A binder for this site on ATP phosphoribosyltransferase had to reconcile two kinds of chemistry. Leucine and isoleucine side chains offered a hydrophobic surface, but they lay among charged residues and loops with exposed backbone groups, which are costly to strip of water without a new partner.

The target sequence: MVFDARDGADKLVIALPKGRILKEAMPLIEAAGLSPEPSFDDPDSRQLRFSTSDPRVDIIRVRSFDVATFVAFGAAHIGVAGNDVILEFNYPELYAPLDLGIGACRLSVAEAERFSAEDDPGRWSHIRVATKYPEITRRHFAARGVQAECIKLNGAMELAPALGLCRRIVDLVSSGATLKANGLVEVERILDVTSRLVVNRTAMKVRSREMTAWIERFREACDAVAA

The starting design, an 80-residue minibinder: SNLGPGEDAEFKKKFEKRLYLLVKYLAELEGLSDKEAKELFDKLFEEAFDPGFETSENSVDDSFLADQEAILEYIDKNDN

Folding the sequences together gives this model.
């Protein structure tokens, strides 16, 4: 697609995740020269798309787990997504050129401490796991010769062991305090997680000068915020 | 809500029933009203299954498990 100012050219659309990562991303957005319209700060707003101080740039605010999909399918040109989400969906349409260094945590296997003594040796080739990340989890256990029956939950993974429904979860861990409070022990780290800048690969090819310039603006923003 | 690929509708039913028993146990223990018990159940069920729910922080506030053995004994006894 060729950009022409007289065509009423398409705006650049940046997808930002709701929640904790948004808070950490906003200093980078501001350092990149973007100030969202005031309604962006309204906690009661149901608005999904927001103008910015740059009249050619809009922001959409989406669920963290949806950012990769919005970028991959071209609803946004650029987004902020954790490498956990990127690897879970594994879209070939994504280009992830920059580690933003925010949202640091880990994706880990945790196990209910009370079940460790009850483990059945005849069943260790096949396990049941509650997780938000069935694709990462299945690959992780398959590499070890273990077939994982994944039960997808969107949150509160600790409830599944607490209700006696499985012995293991795969979930994000920061301090580990939530695991400990719920009688779980972290037994294996799968992945270190940070948020990445993701770019639509087609946009990178057909609007390469623009996309490269935006990647560099975000890189500079990361350097400035770190200083 | 709809279950996506890889989700087990039977698991969701079992989860729901056992969550109800957990909340019932807690309501009896802590003297929760029916309204308070329903709000707790809905909060936990939505967190587990509603794809539109966004948790904003890693938090220790939601520990249920001061006596996990007693909770499971109650749940197992009452889950026919």
């Amino acid at each position: 697609m060729v950009f022409d100012a007289r065509d009423g050219a398409d705006k650049l659309v940046i997808a930002l995740p709701k929640g904790r990562i948004l808070k950490e991303a906003m200093p980078l957005i501001e350092a990149a020269g973007l100030s969202p319209e005031p309604s962006f700060d309204d906690p009661d707003s149901r608005q999904l798309r927001f103008s910015t101080s740059d009249p050619r740039v809009d922001i959409i605010r989406v669920r963290s787990f949806d950012v990769a999909t919005f970028v991959a399918f071209g609803a946004a040109h650029i987004g902020v997504a954790g490498n956990d989400v990127i690897l879970e969906f594994n879209y070939p349409e994504l280009y992830a050129p920059l580690d933003l260094g925010i949202g640091a945590c880990r994706l880990s296997v945790a196990e209910a401490e009370r079940f460790s003594a009850e483990d059945d040796p005849g069943r260790w080739s096949h396990i049941r796991v509650a997780t938000k990340y069935p694709e990462i989890t299945r690959r992780h256990f398959a590499a070890r010769g273990v077939q994982a029956e994944c039960i997808k939950l969107n949150g509160a993974m600790e409830l599944a062991p607490a209700l006696g429904l499985c012995r293991r979860i795969v979930d994000l861990v920061s301090s580990g305090a939530t695991l400990k409070a719920n009688g779980l022990v972290e037994v294996e780290r799968i992945l270190d997680v940070t948020s990445r800048l993701v770019v639509n690969r087609t946009a990178m090819k057909v609007r390469s000068r623009e996309m490269t310039a935006w990647i560099e603006r975000f890189r500079e923003a990361c350097d400035a915020v770190a200083a | 809500s709809n279950l996506g690929p890889g989700e087990d509708a039977e698991f969701k039913k079992k989860f729901e029933k056992r969550l109800y028993l957990l909340v019932k146990y807690l309501a009896e223990l802590e003297g929760l009203s029916d309204k308070e018990a329903k709000e707790l159940f809905d909060k936990l069920f939505e967190e587990a299954f509603d794809p539109g729910f966004e948790t904003s922080e890693n938090s220790v506030d939601d520990s249920f498990l001061a006596d996990q053995e007693a909770i499971l004994e109650y749940i197992d006894k009452n889950d026919n």

All structures and binding effects described here were computed, and none was measured experimentally.

## Round 1: E54D

E54D left predicted affinity about where it was. In a binder loop, E54 had lain against target K18 and R63 and hydrogen-bonded to the backbone of S64. The shorter aspartate kept only the R63 contact, suggesting that the others contributed little. The edit was not kept.

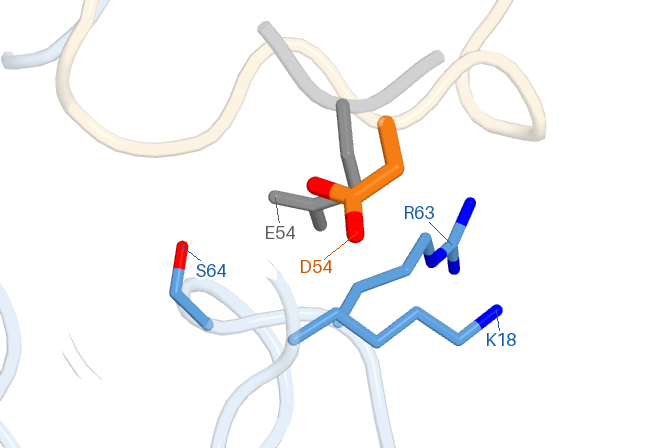
E54D beside target K18, R63 and S64, with the old side chain gray, the new one orange and target residues blue. In every panel, a dashed line is a polar contact in that particular model; some don't hold up in repeat predictions, and the text doesn't count them.

## Round 2: L65V

L65V was computed to be neutral. The binder's loop leucine had only grazed target A162, A181 and N182, and valine merely brushed A181, so there was apparently little to lose. The starting design stayed in place.

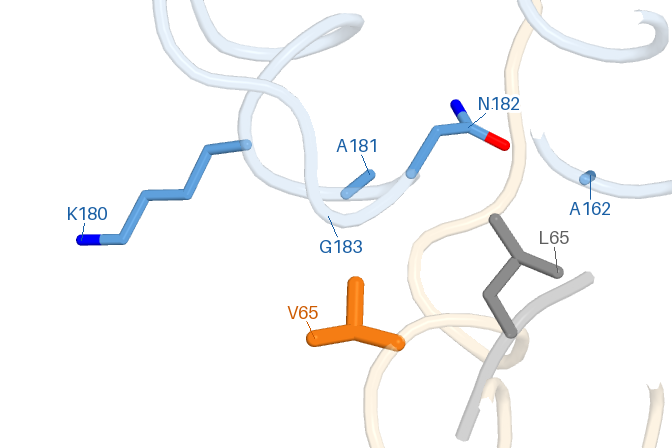
L65V with target A162, A181 and N182.

## Round 3: R18V, P51D, N58D

With R18V, P51D and N58D, predicted affinity fell sharply. Binder R18, in helix 1, had rested on target L163 and L165 and hydrogen-bonded to the L163 backbone. Of the two loop residues, P51 had made a backbone hydrogen bond to target R63, while N58 had no steady partner. The variant could not be placed reliably, leaving the cause unresolved, and it was dropped.

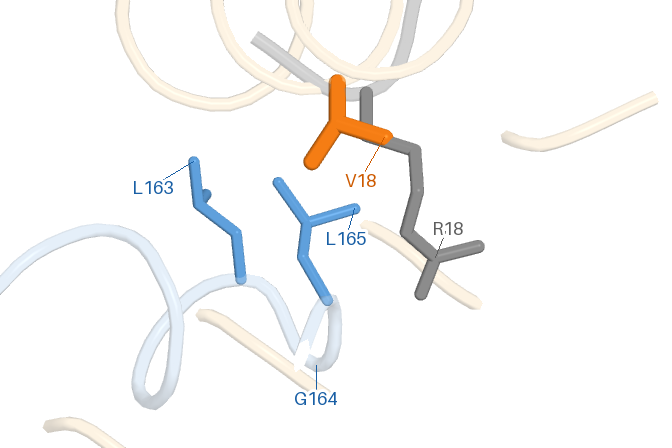
R18V with target L163, G164 and L165.

## Round 4: R18I

R18I alone was expected to give a much weaker binder. No dependable complex emerged to show what became of the contacts with target L163 and L165, but this one edit sufficed for a large loss. Isoleucine branches close to the backbone and may have suited this helical position poorly. Arginine stayed.

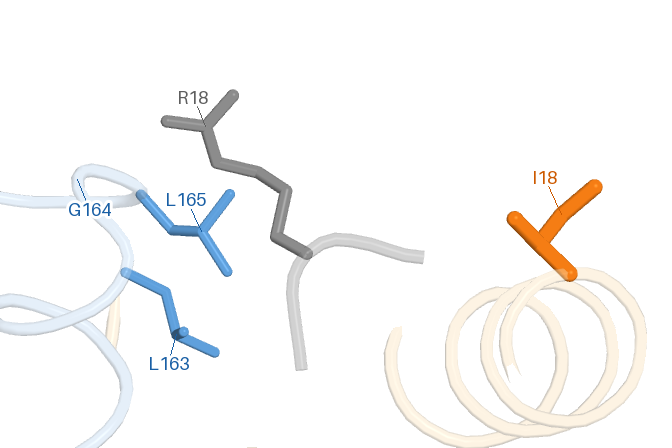
R18I, laid onto the earlier design's pose, with target L163, G164 and L165.

## Round 5: R18S, E47L, S63N

R18S, E47L and S63N together were computed to be strongly unfavorable. Binder E47, in helix 2, had touched target G155 and A156 near the like-charged E158, and binder S63 had hydrogen-bonded to the backbone of target A181. The new binding geometry was uncertain. Any relief of charge repulsion was outweighed, perhaps because serine at 18 was too small to cover the target leucines. None was kept.

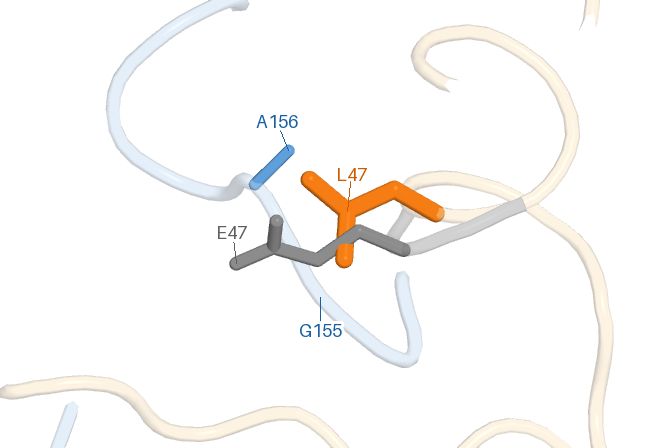
E47L with target G155 and A156.

## Round 6: F49Q, D62S, L72E

Combining F49Q, D62S and L72E lowered predicted affinity greatly. Binder F49 had covered target L153, and L72, in helix 3, had leaned on target R114 and L163. Both lost that packing, and the binder shifted. New contacts, a salt bridge from E72 to target R114 and S62 against target A181, apparently could not repay the lost hydrophobic burial. The set was discarded.

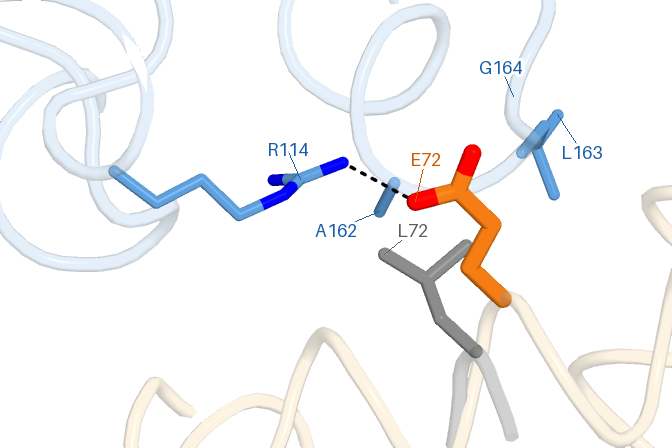
L72E with target R114, A162 and L163.

## Round 7: Q68N

Q68N made no appreciable difference to predicted affinity. Shortening this helix 3 side chain removed its hydrogen bond to target R114 and left glancing contacts with N182 and G183. That bond seemed dispensable, possibly because water could substitute. Glutamine was retained.

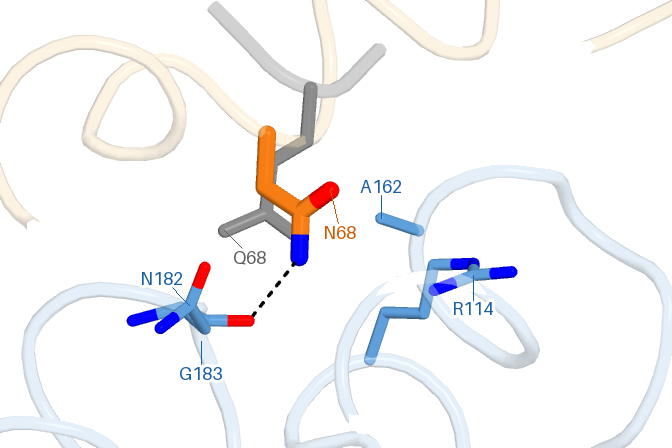
Q68N with target R114, N182 and G183.

## Round 8: A48V, G52N, E54D

The variant with A48V, G52N and E54D was expected to bind about as well as the start. Binder V48 preserved a backbone hydrogen bond with target N154 and added packing on L153. Binder N52, like the glycine, scarcely reached target R63, and D54 again held only R63. Small effects may have cancelled, and the start remained the best design so far.

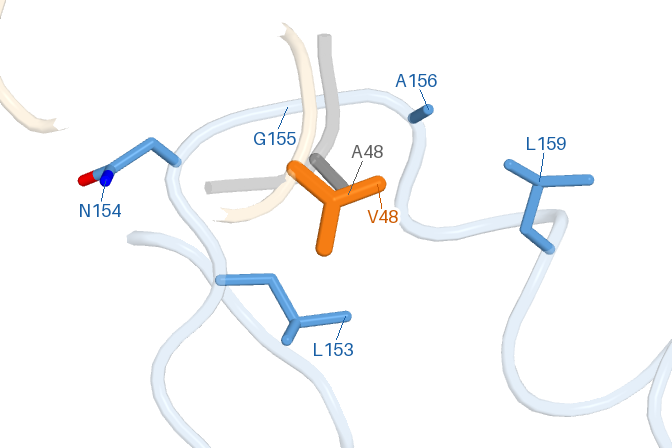
A48V with target L153, N154 and G155.

## Round 9: R18I, S59Q, D62T

R18I, S59Q and D62T were computed to be highly unfavorable. Binder I18 still touched target L163 and L165, without arginine's hydrogen bond. In the loop, Q59 found no steady partner and T62 hydrogen-bonded to target N182. These contacts did not readily explain so large a loss, though round 4 made R18I the likely cause. All three were dropped.

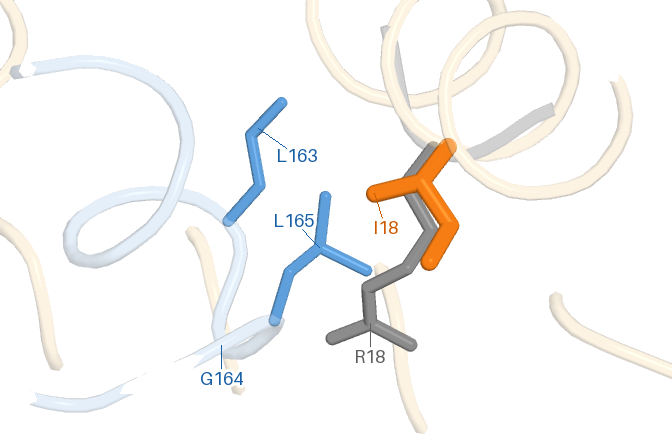
R18I with target L163, G164 and L165.

## Round 10: D62M

With D62M, predicted affinity rose. The binder's loop aspartate had made no lasting contact, whereas methionine reached target A156 and L159. Nearby, binder L65 settled against target E158 and L159, and binder Q68 against A162, although R18 lost its contact with target L165. A flexible, nonpolar side chain probably let this loop join the hydrophobic interface. This became the best design so far.

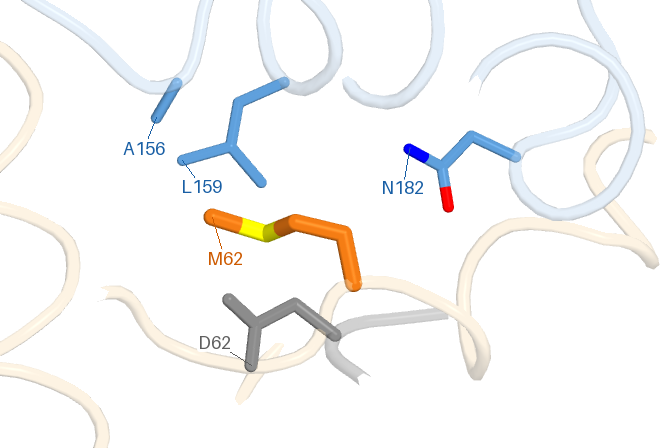
D62M with target A156, L159 and N182.

## Round 11: D8Y

Adding D8Y was expected to give a stronger binder. The helix 1 aspartate had had no steady partner, while tyrosine hydrogen-bonded to the backbone of target K152. Its longer reach plausibly explained the gain, which came despite binder F15 losing contact with target L153. Y8 was carried forward with M62.

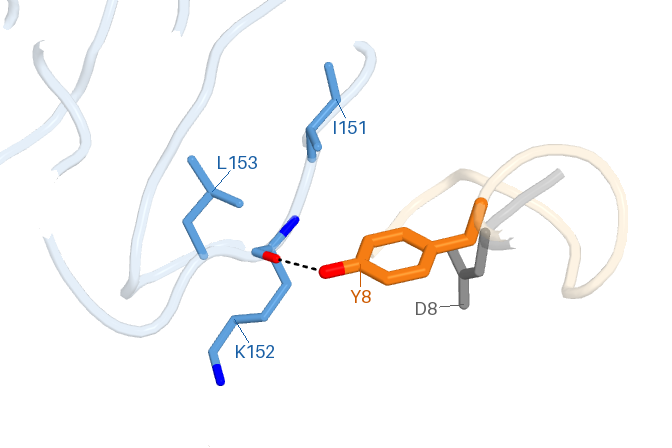
D8Y with target I151, K152 and L153.

## Round 12: E46R, E47M, S56E

E46R, E47M and S56E were computed to be favorable as a group. Binder M47 kept the glutamate's contacts with target G155 and A156 and added a backbone hydrogen bond to N154. At the two previously unengaged positions, E56 bonded to the backbone of target R20 and R46 just grazed target N154. Binder F49 and E54 lost hydrogen bonds. Less negative charge near target E158 may have helped, but no edit could be credited alone. All three joined the best design so far.

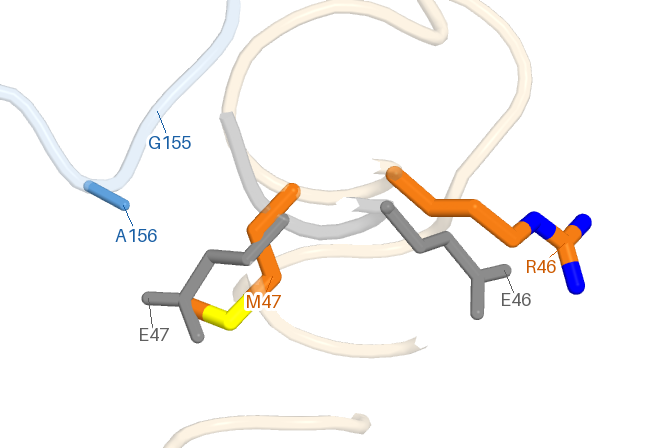
E47M and E46R with target G155 and A156.

## Round 13: L72Q

After L72Q, predicted affinity was essentially unchanged. Leucine's packing on target R114 and L163 dwindled to light touches, while binder R18 gained a hydrogen bond to the backbone of target G164. This tolerance suggested that round 6's loss owed more to glutamate's charge or the accompanying edits than to removing leucine. L72 stayed.

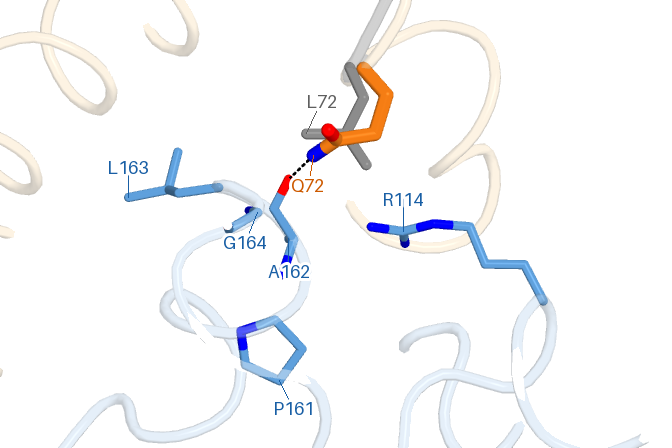
L72Q with target R114, L163 and G164.

## Round 14: Y8Q, F15Y, R18L

Y8Q, F15Y and R18L, all in helix 1, were expected to yield a weaker binder. Q8 lost tyrosine's packing on target I151 and its bond to the K152 backbone. Binder Y15 held target L163 and L165 but let go of L159, and binder L18 kept arginine's packing without its hydrogen bond. Losing Y8 was a plausible cause given round 11, though it was not isolated here. The edits were set aside.

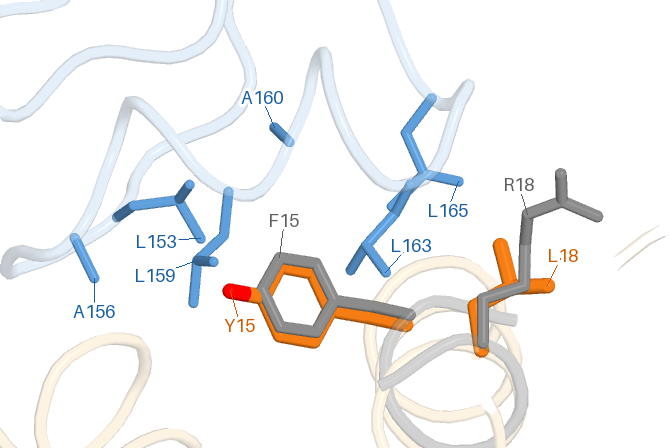
F15Y and R18L with target L159, L163 and L165.

## Round 15: N2D, Q68M, I75N

With N2D, Q68M and I75N, predicted affinity fell steeply. Binder D2 gained a salt bridge to target R138, but M68 lost glutamine's hydrogen bonds to target R114 and N182, and N75 hardly reached target L163, where isoleucine had packed. Contacts with target N154 were also lost elsewhere. A polar residue beside the leucine patch may have been costly, although the effects could not be separated. None was carried forward.

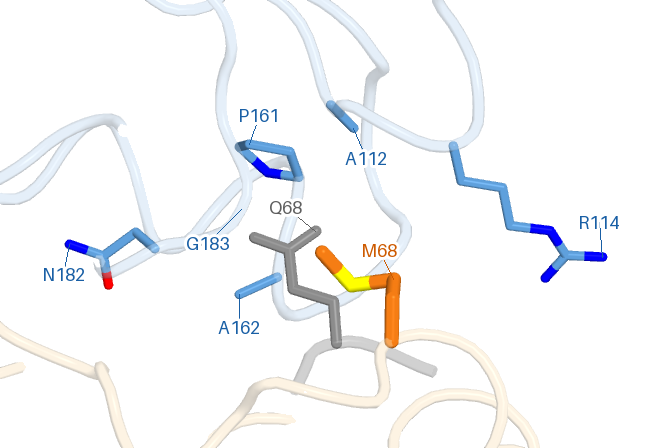
Q68M with target R114, A162 and N182.

## Round 16: R18L

R18L alone was computed to be roughly neutral. Leucine kept the packing on target L163 and L165 without the backbone hydrogen bond, and binder I75 slipped off L163. Arginine's charge and hydrogen bond thus seemed unnecessary here, pointing to positions 8 and 15 for round 14's loss. The contrast with isoleucine suggested that shape mattered, although isoleucine had been tried only in the starting design. R18 was retained.

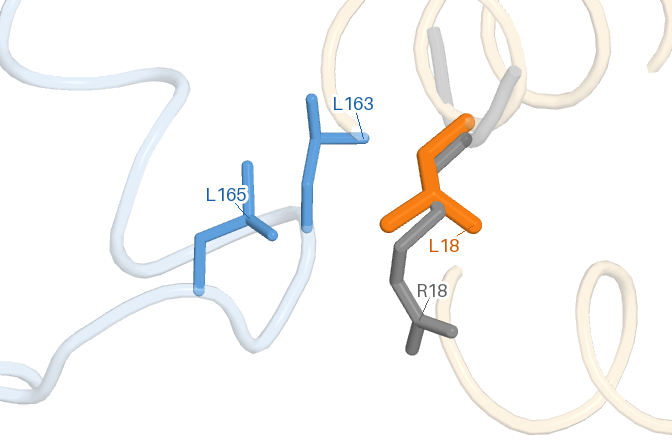
R18L with target L163 and L165.

## The resulting design

The best design overall came from round 12. It carried D8Y, E46R, E47M, S56E and D62M, had a confidently modelled interface, and was expected to be a much stronger binder than the start.

Its sequence: SNLGPGEYAEFKKKFEKRLYLLVKYLAELEGLSDKEAKELFDKLFRMAFDPGFETEENSVDMSFLADQEAILEYIDKNDN

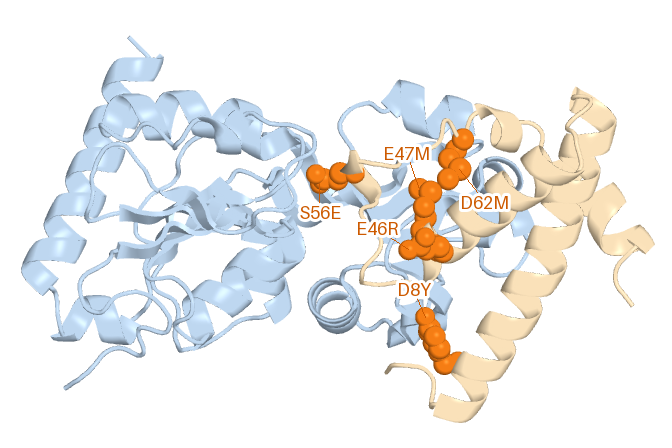
The final complex, with the target pale blue, the binder pale orange and side chains that differ from the start as orange spheres.

## What this target wanted

The predictions favored hydrophobic coverage of target I151, L153, L159, L163 and L165, supplied by binder F11, F15, L22, L44, F49 and I75, though none of these was varied alone. Position 18 suited arginine or leucine, both sizeable and unbranched at the beta carbon. The clearest gains came from replacing unengaged aspartates, with methionine at 62 to pack near target A156 and tyrosine at 8 to reach the target K152 backbone. R46, M47 and E56 were favored as a set, with binder residues 47, 48 and 50 making backbone hydrogen bonds along target N154 and G155.

Binder positions 54, 65, 68 and 72 each tolerated an edit without predicted benefit. The predictions argued against isoleucine at 18, and against combinations that put valine or serine there or made positions 15, 49 or 75 more polar. New salt bridges did not rescue variants that also gave up hydrophobic packing.